# Fitting a nanobody to the strands of a KTSC domain

This site on a KTSC domain-containing protein from Bacillales poses a mixed chemical problem. Its strands and neighboring loops display hydrophobic side chains beside charged ones, so a binder has to cover greasy surface while compensating the polar groups it takes out of water. The binder here is a nanobody (VHH). All structures and outcomes below are computed rather than measured, and real binding may differ.

Target sequence: MNMVSVTSSKLVNVGFDPSAMILRIEFKDGVYEYFGVPERIYNELMEADSKGIYFKRYIKDRYRFVRV

Starting nanobody: EVQLVESGGGLVQPGGSLRLSCAASGFTITRAYMSWVRQAPGKGLEWIGTIFNDGETEYNPSLKSLVTISRDNSKNTLYLQMNSLRAEDTATYYCAAIVLRGPDGRGYAKKYWGQGTTVTVSS

Here is the predicted structure of the unmutated complex.
């Protein structure tokens, strides 16, 4: 999947694989993959004014994940 | 030693059904995300679906109506049921695991692959 650089205090790169429904987020301290994520959530994250706040509110603790 | 061993492949007629098995050892499948992935001759890998540690499933939307993933935890075995098979379903089918380390997912997960089982759909 293609990773896109973002401007955020915590997030560095974000990528999405719509066929596998996997959202990959590179934070400053590690890379995480989130499973079962609708493309809408990826689009909203990428459009958010604060990606850190969006992540905390709508992604954190809402999807299964692994640290990669 | 983690091992994933696929079985149940073979020759099947179009319109037929087939159930593939993946016997896991070296970890408990309820402590992993288990996936099926296939590769048709000359093509790339295609994700079929994943059954999570709690038994919930997600599927590739283009395959969702054609396949069912299940498991038997007492046998530590993952299954793929395929129905209404067509020539385009000819592929090597792989079992894959992301073995969860730690209760909160903060440790690095390790990924494992089986050697695959071949399904040929031909009249």
């Amino acid at each position: 999947m293609n990773m896109v650089s973002v401007t955020s205090s915590k997030l560095v790169n974000v990528g999405f694989d719509p066929s596998a429904m996997i959202l990959r987020i590179e934070f400053k301290d590690g890379v995480y993959e989130y499973f079962g994520v609708p493309e809408r959530i990826y689009n909203e994250l990428m459009e958010a004014d604060s990606k850190g706040i969006y992540f905390k509110r709508y992604i954190k603790d809402r999807y299964r994940f692994v640290r990669v | 030693e983690v091992q994933l061993v696929e079985s149940g492949g073979g020759l099947v007629q179009p319109g037929g059904s087939l159930r593939l098995s993946c016997a896991a050892s070296g970890f408990t499948i309820t402590r992993a995300y288990m996936s099926w992935v296939r590769q048709a001759p000359g093509k790339g890998l295609e994700w079929i679906g994943t059954i999570f540690n709690d038994g919930e499933t997600e599927y590739n939307p283009s395959l969702k109506s054609l396949v069912t993933i299940s498991r038997d935890n007492s046998k530590n075995t993952l299954y793929l049921q395929m129905n209404s098979l067509r020539a385009e379903d000819t592929a090597t089918y792989y079992c894959a695991a992301i073995v969860l380390r730690g209760p909160d997912g903060r440790g690095y997960a390790k990924k494992y692959w089986g050697q695959g089982t071949t399904v040929t759909v031909s009249s």

Numbering runs sequentially along each chain, without an antibody numbering scheme. Mutations are always in the binder, and each trial is built on and compared with the best design so far.

## Trial 1: Tyr108Pro

Tyr108, in CDR3, lies against the target's Arg67 and Val68. Proline here is favored by the calculation and carries forward. Pro108 only grazes Arg67, so added contact does not explain the gain. Proline restricts the backbone and may hold the loop in a shape that suits the target.

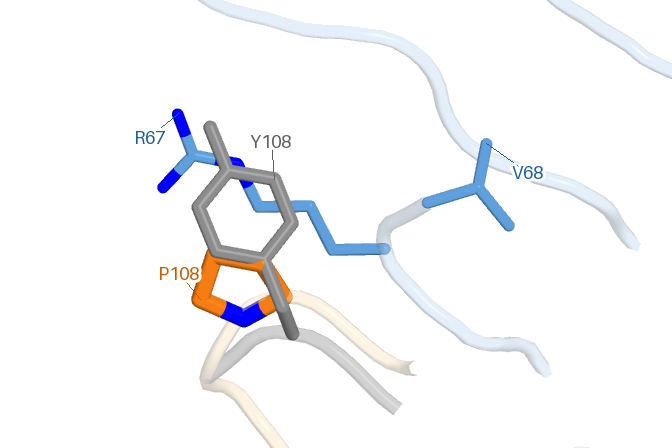
Tyr108Pro beside target Arg67 and Val68, with the old side chain in gray, the new one in orange and target residues in blue. Throughout, dashed lines are the polar contacts of just the one model drawn; the description keeps to bonds found in a majority of the models.

## Trial 2: Tyr33Thr + Phe52Met

Tyr33 in CDR1 rests on target Phe35 and Val66 and hydrogen-bonds to the Phe65 backbone, while Phe52 in CDR2 meets target Phe35 and Arg64. The pair comes out behind in the prediction and is dropped. The variant has no reliable placement on the target. Removing both rings probably leaves Phe35 poorly covered, though neither mutation can be blamed alone.

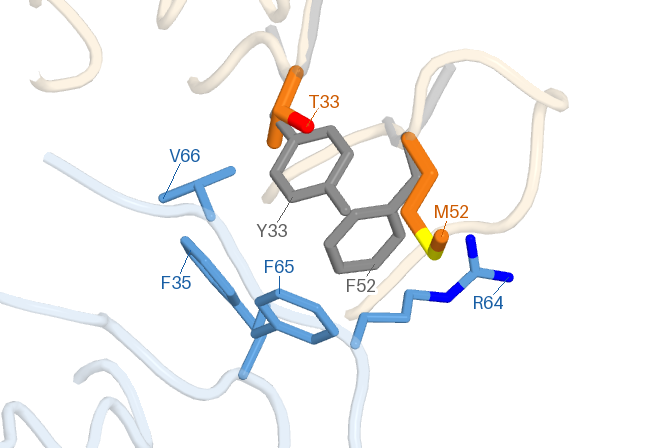
Tyr33Thr + Phe52Met laid onto the earlier design's pose, with target Phe35, Arg64, Phe65 and Val66.

## Trial 3: Ala109Phe

Ala109 in CDR3 touches target Val66, and its backbone hydrogen-bonds to that of target Arg67. The calculation strongly disfavors phenylalanine, so alanine stays. No convincing complex emerges. Where two backbones approach this closely, there may be no room for a broad, rigid ring.

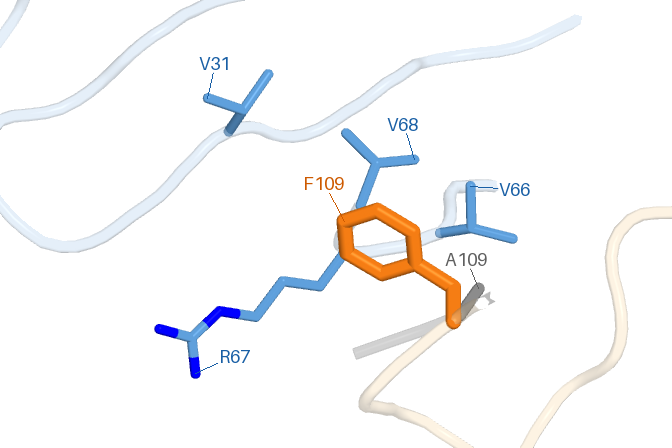
Ala109Phe overlaid on the earlier pose, near target Val31, Val66, Arg67 and Val68.

## Trial 4: Tyr33Trp

Tryptophan replaces the tyrosine that contacts target Phe35, Val66 and the Phe65 backbone. It falls far behind in the prediction, and Tyr33 is retained. The variant's position on the target is uncertain, but the larger indole plausibly fits badly in a space suited to a single ring.

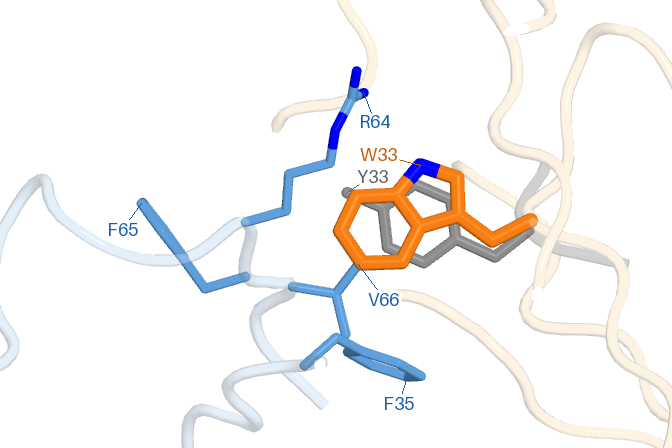
Tyr33Trp with target Phe35, Arg64, Phe65 and Val66.

## Trial 5: Leu100Gly + Lys111Gly

In CDR3, Leu100 brushes target Val66, and Lys111 forms a salt bridge with target Glu33 while lying near the like-charged Arg24. The double glycine is heavily disfavored and discarded. It yields no trustworthy pose. Glycine cannot make the salt bridge and also loosens the backbone, so lost charge pairing, a floppier loop or both could be responsible.

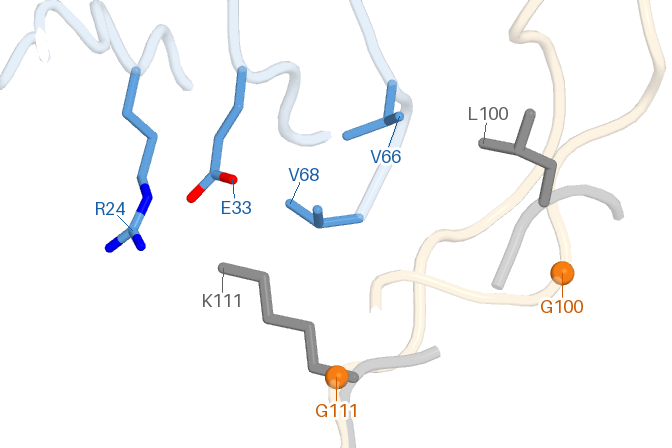
Leu100Gly + Lys111Gly superimposed on the earlier pose, with target Arg24, Glu33, Val66 and Val68.

## Trial 6: Glu56Gly + Gly105Asn

Glu56 in CDR2 makes only glancing contact with target Arg64, and Gly105 in CDR3 has no consistent partner on the target. This variant comes out ahead, and both mutations are kept. Contacts at the two positions remain as sparse as before, but binder Glu58 now settles against target Gly36. A small adjustment of CDR2 is possible, though the contacts do not show which mutation helps.

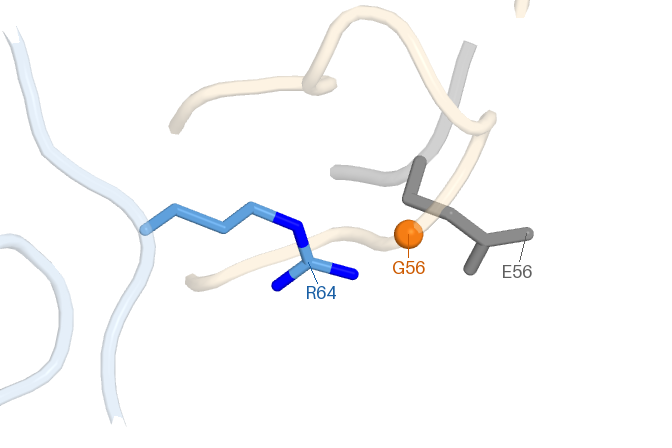
Glu56Gly next to target Arg64.

## Trial 7: Phe52Trp

This mutation enlarges the CDR2 ring that sits against target Phe35 and Arg64. It is disfavored by the calculation, leaving Phe52 in place. Trp52 reaches the same partners, but binder Glu58 loses its contact with target Gly36. The extra bulk may nudge the neighboring part of CDR2 away.

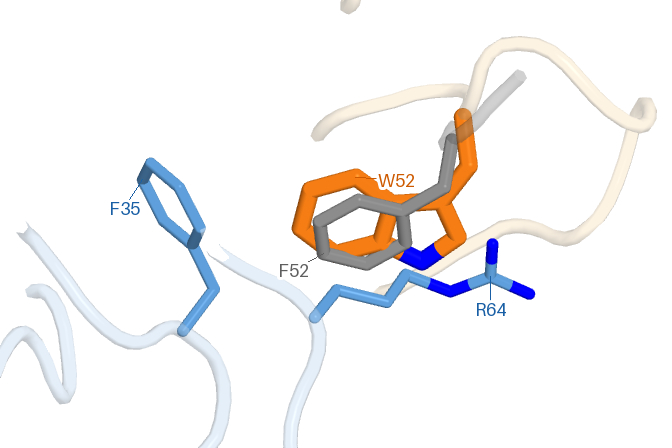
Phe52Trp alongside target Phe35 and Arg64.

## Trial 8: Gly107Ile + Lys111Arg

Gly107 in CDR3 skims target Arg67, while Lys111 pairs with target Glu33 close to Arg24. The prediction puts this combination ahead, making it the best design so far.

Arg111 keeps the salt bridge without the close approach to Arg24, and Ile107 makes no lasting target contact. Nearby, binder Asn105 gains contact with target Phe65, and binder Pro108 with target Val68. Reduced repulsion and a better-seated loop are both plausible, and the credit cannot be divided between the mutations.

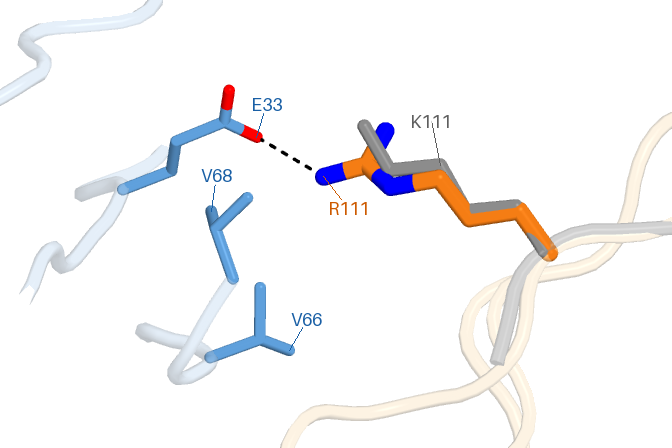
Lys111Arg with target Glu33, Val66 and Val68.

## Trial 9: Tyr33Trp + Asn105Pro

Tyr33 now nestles among target Phe35, Arg64, Phe65 and Val66, still hydrogen-bonded to the Phe65 backbone. Binder Asn105 also touches Phe65. The variant comes out far behind, and neither mutation is kept.

Trp33 retains its neighbors but loses the hydrogen bond, while Pro105 stays on Phe65 and adds a backbone hydrogen bond with target Arg67. Binder Glu58, Ile98 and Pro108 lose contact with target Gly36, Phe35 and Val68, respectively. Given trial 4, tryptophan is the likelier cause, perhaps by wedging the surfaces apart.

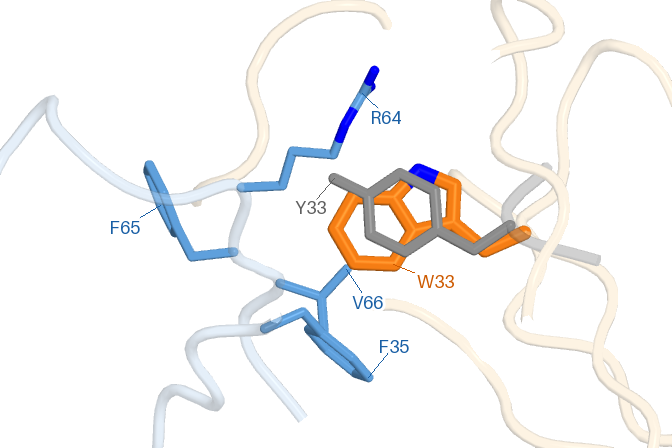
Tyr33Trp among target Phe35, Arg64, Phe65 and Val66.

## Trial 10: Phe52Gln + Pro108Tyr

Phe52 covers target Phe35 and Arg64, and Pro108, which here reverts to tyrosine, lies against target Arg67 and Val68. The calculation disfavors the pair by a wide margin, so it is set aside. No dependable pose results. Trial 1 suggests that losing proline carries a cost, and a polar amide is probably a poor substitute for the ring against Phe35.

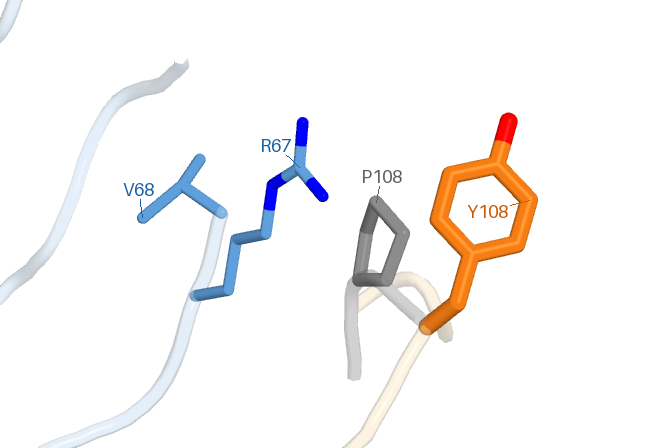
Pro108Tyr laid onto the earlier pose, beside target Arg67 and Val68.

## Trial 11: Phe52Tyr + Arg106Asn

The ring facing target Phe35 and Arg64 gains a hydroxyl, and asparagine replaces CDR3's Arg106, whose backbone hydrogen-bonds to target Arg67. The result is about level in the prediction, and the best design so far stands. Both new residues keep the old contacts. Tyrosine apparently supplies an equivalent ring, and a backbone bond need not depend on the side chain.

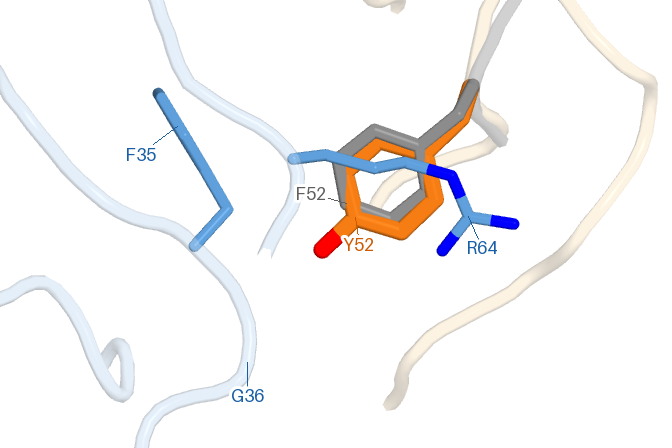
Phe52Tyr near target Phe35, Gly36 and Arg64.

## Trial 12: Tyr33Phe + Ala109Met

Tyr33 contacts target Phe35 and Arg64 through Val66, bonding to the Phe65 backbone. Ala109 meets target Val66 and the Arg67 backbone. The calculation has no clear preference, and the mutations are not adopted.

Phe33 keeps the packing without the hydrogen bond. Met109 preserves alanine's contacts and reaches target Val68, which binder Pro108 releases, while binder Asn105 gains a backbone bond with Arg67. Gains may offset losses. Position 109 seems able to accept a longer side chain if it is flexible.

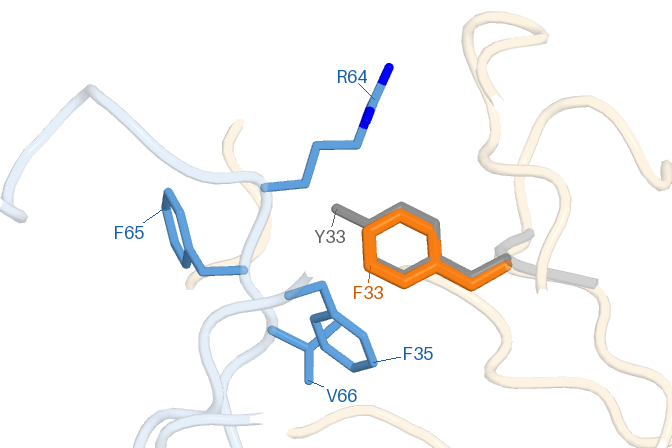
Tyr33Phe with target Phe35, Arg64, Phe65 and Val66.

## Trial 13: Arg101Asp + Pro108Glu

Arg101 in CDR3 has no persistent target contact, while Pro108 rests on target Arg67 and Val68. Making both acidic is strongly disfavored, and the originals stay. The complex cannot be modelled with confidence. Losing proline's rigidity or sharply shifting the loop's charge may outweigh any attraction to Arg67.

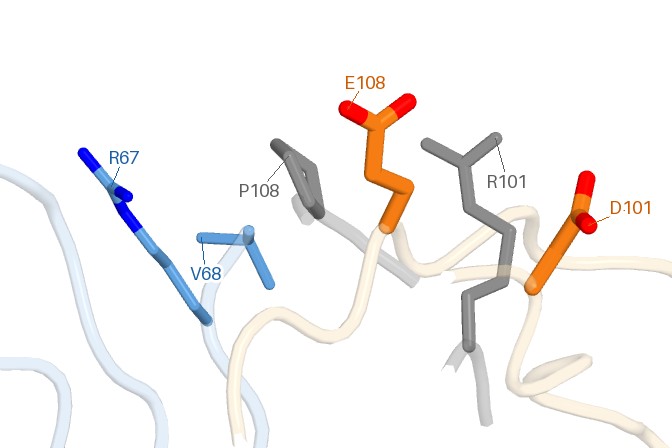
Arg101Asp + Pro108Glu with target Arg67 and Val68.

## Trial 14: Asp54Gln

Asp54 in CDR2 forms a salt bridge with target Arg64. Glutamine lands far behind in the prediction, so aspartate remains. There is no well-defined pose to inspect, but this single mutation points to the charge pair, which a longer, neutral amide cannot reproduce. The bridge may also steady Arg64 against binder Tyr33 and Phe52.

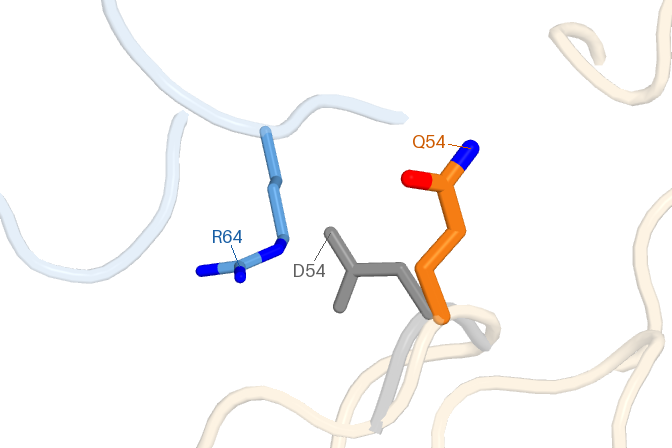
Asp54Gln overlaid on the earlier pose, next to target Arg64.

## Trial 15: Tyr33Phe + Ile98Val

Tyr33, with its bond to the target's Phe65 backbone, shares target Phe35 and Val66 with Ile98 of CDR3. Trimming both side chains is disfavored, and neither mutation carries forward.

Phe33 keeps its packing but lacks the hydrogen bond, and Val98 reaches only Val66. Binder Ala109 loses Val66, and binder Arg111 ends up near the like charge of target Arg24. Since Phe33 is tolerated in trial 12, the shorter valine is suspect, although Met109 may mask a cost of Phe33 there.

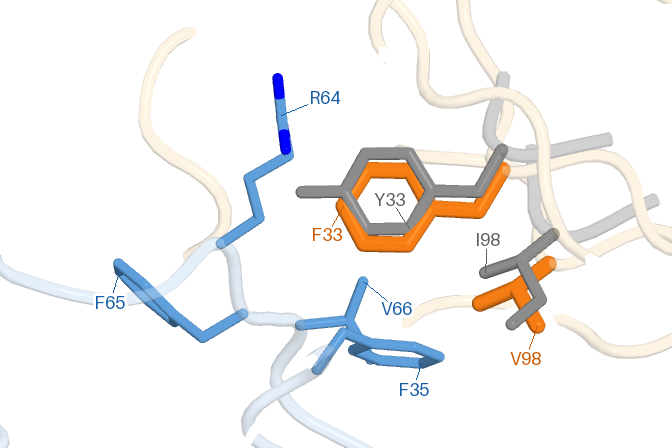
Tyr33Phe + Ile98Val beside target Phe35, Arg64, Phe65 and Val66.

## Trial 16: Glu58Ile

Glu58 in CDR2 lies against target Gly36. Isoleucine comes out ahead in the prediction and is kept. Ile58 contacts target Phe35 instead, joining binder Tyr33, Phe52 and Ile98 around that ring. A branched hydrocarbon probably suits this spot better than a carboxylate, which is costly to take out of water.

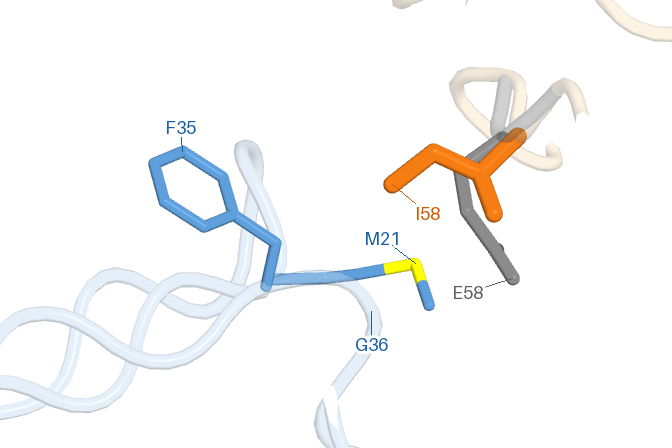
Glu58Ile with target Met21, Phe35 and Gly36.

## What this target wants from a binder

The best design overall is that of trial 16, carrying Glu56Gly + Glu58Ile + Gly105Asn + Gly107Ile + Tyr108Pro + Lys111Arg. It comes out far ahead of the start in the prediction, with moderate confidence in its modelled interface.

Final nanobody: EVQLVESGGGLVQPGGSLRLSCAASGFTITRAYMSWVRQAPGKGLEWIGTIFNDGGTIYNPSLKSLVTISRDNSKNTLYLQMNSLRAEDTATYYCAAIVLRGPDNRIPAKRYWGQGTTVTVSS

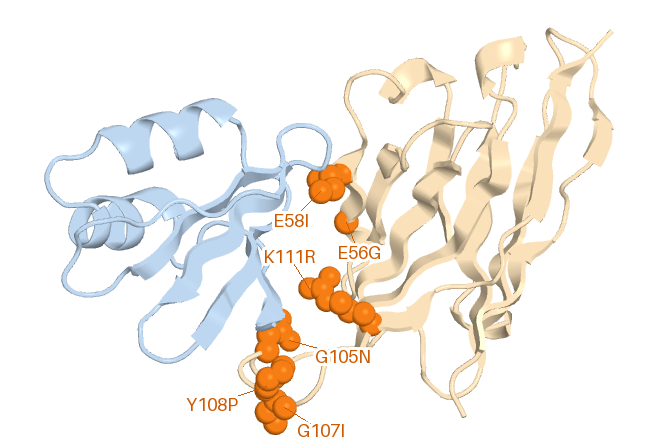
The whole final complex, with the target in pale blue, the binder in pale orange and side chains that differ from the start as orange spheres.

The predictions favor a close-fitting hydrophobic cluster around target Phe35 and Val66. That means single aromatic rings at binder positions 33 and 52, with isoleucines at 58 and 98. Tyrosine at 33 also bonds to the target's Phe65 backbone. Framework Trp47 and Pro61 extend the contact to target Ala20 and Met21, though neither is varied here.

Around that cluster, the calculation prefers complementary charges: binder Asp54 for target Arg64, and a basic residue at 111, arginine in the best design, for target Glu33. It also favors proline at 108, in a CDR3 whose backbone at 106 and 109 hydrogen-bonds to target Arg67. Alanine suffices at 109.

The predictions argue against tryptophan at 33 or 52, phenylalanine at 109 and a neutral amide at 54. Combinations that strip away the aromatic rings, shorten Ile98, replace Pro108 or remove the charge at 111 also come out behind.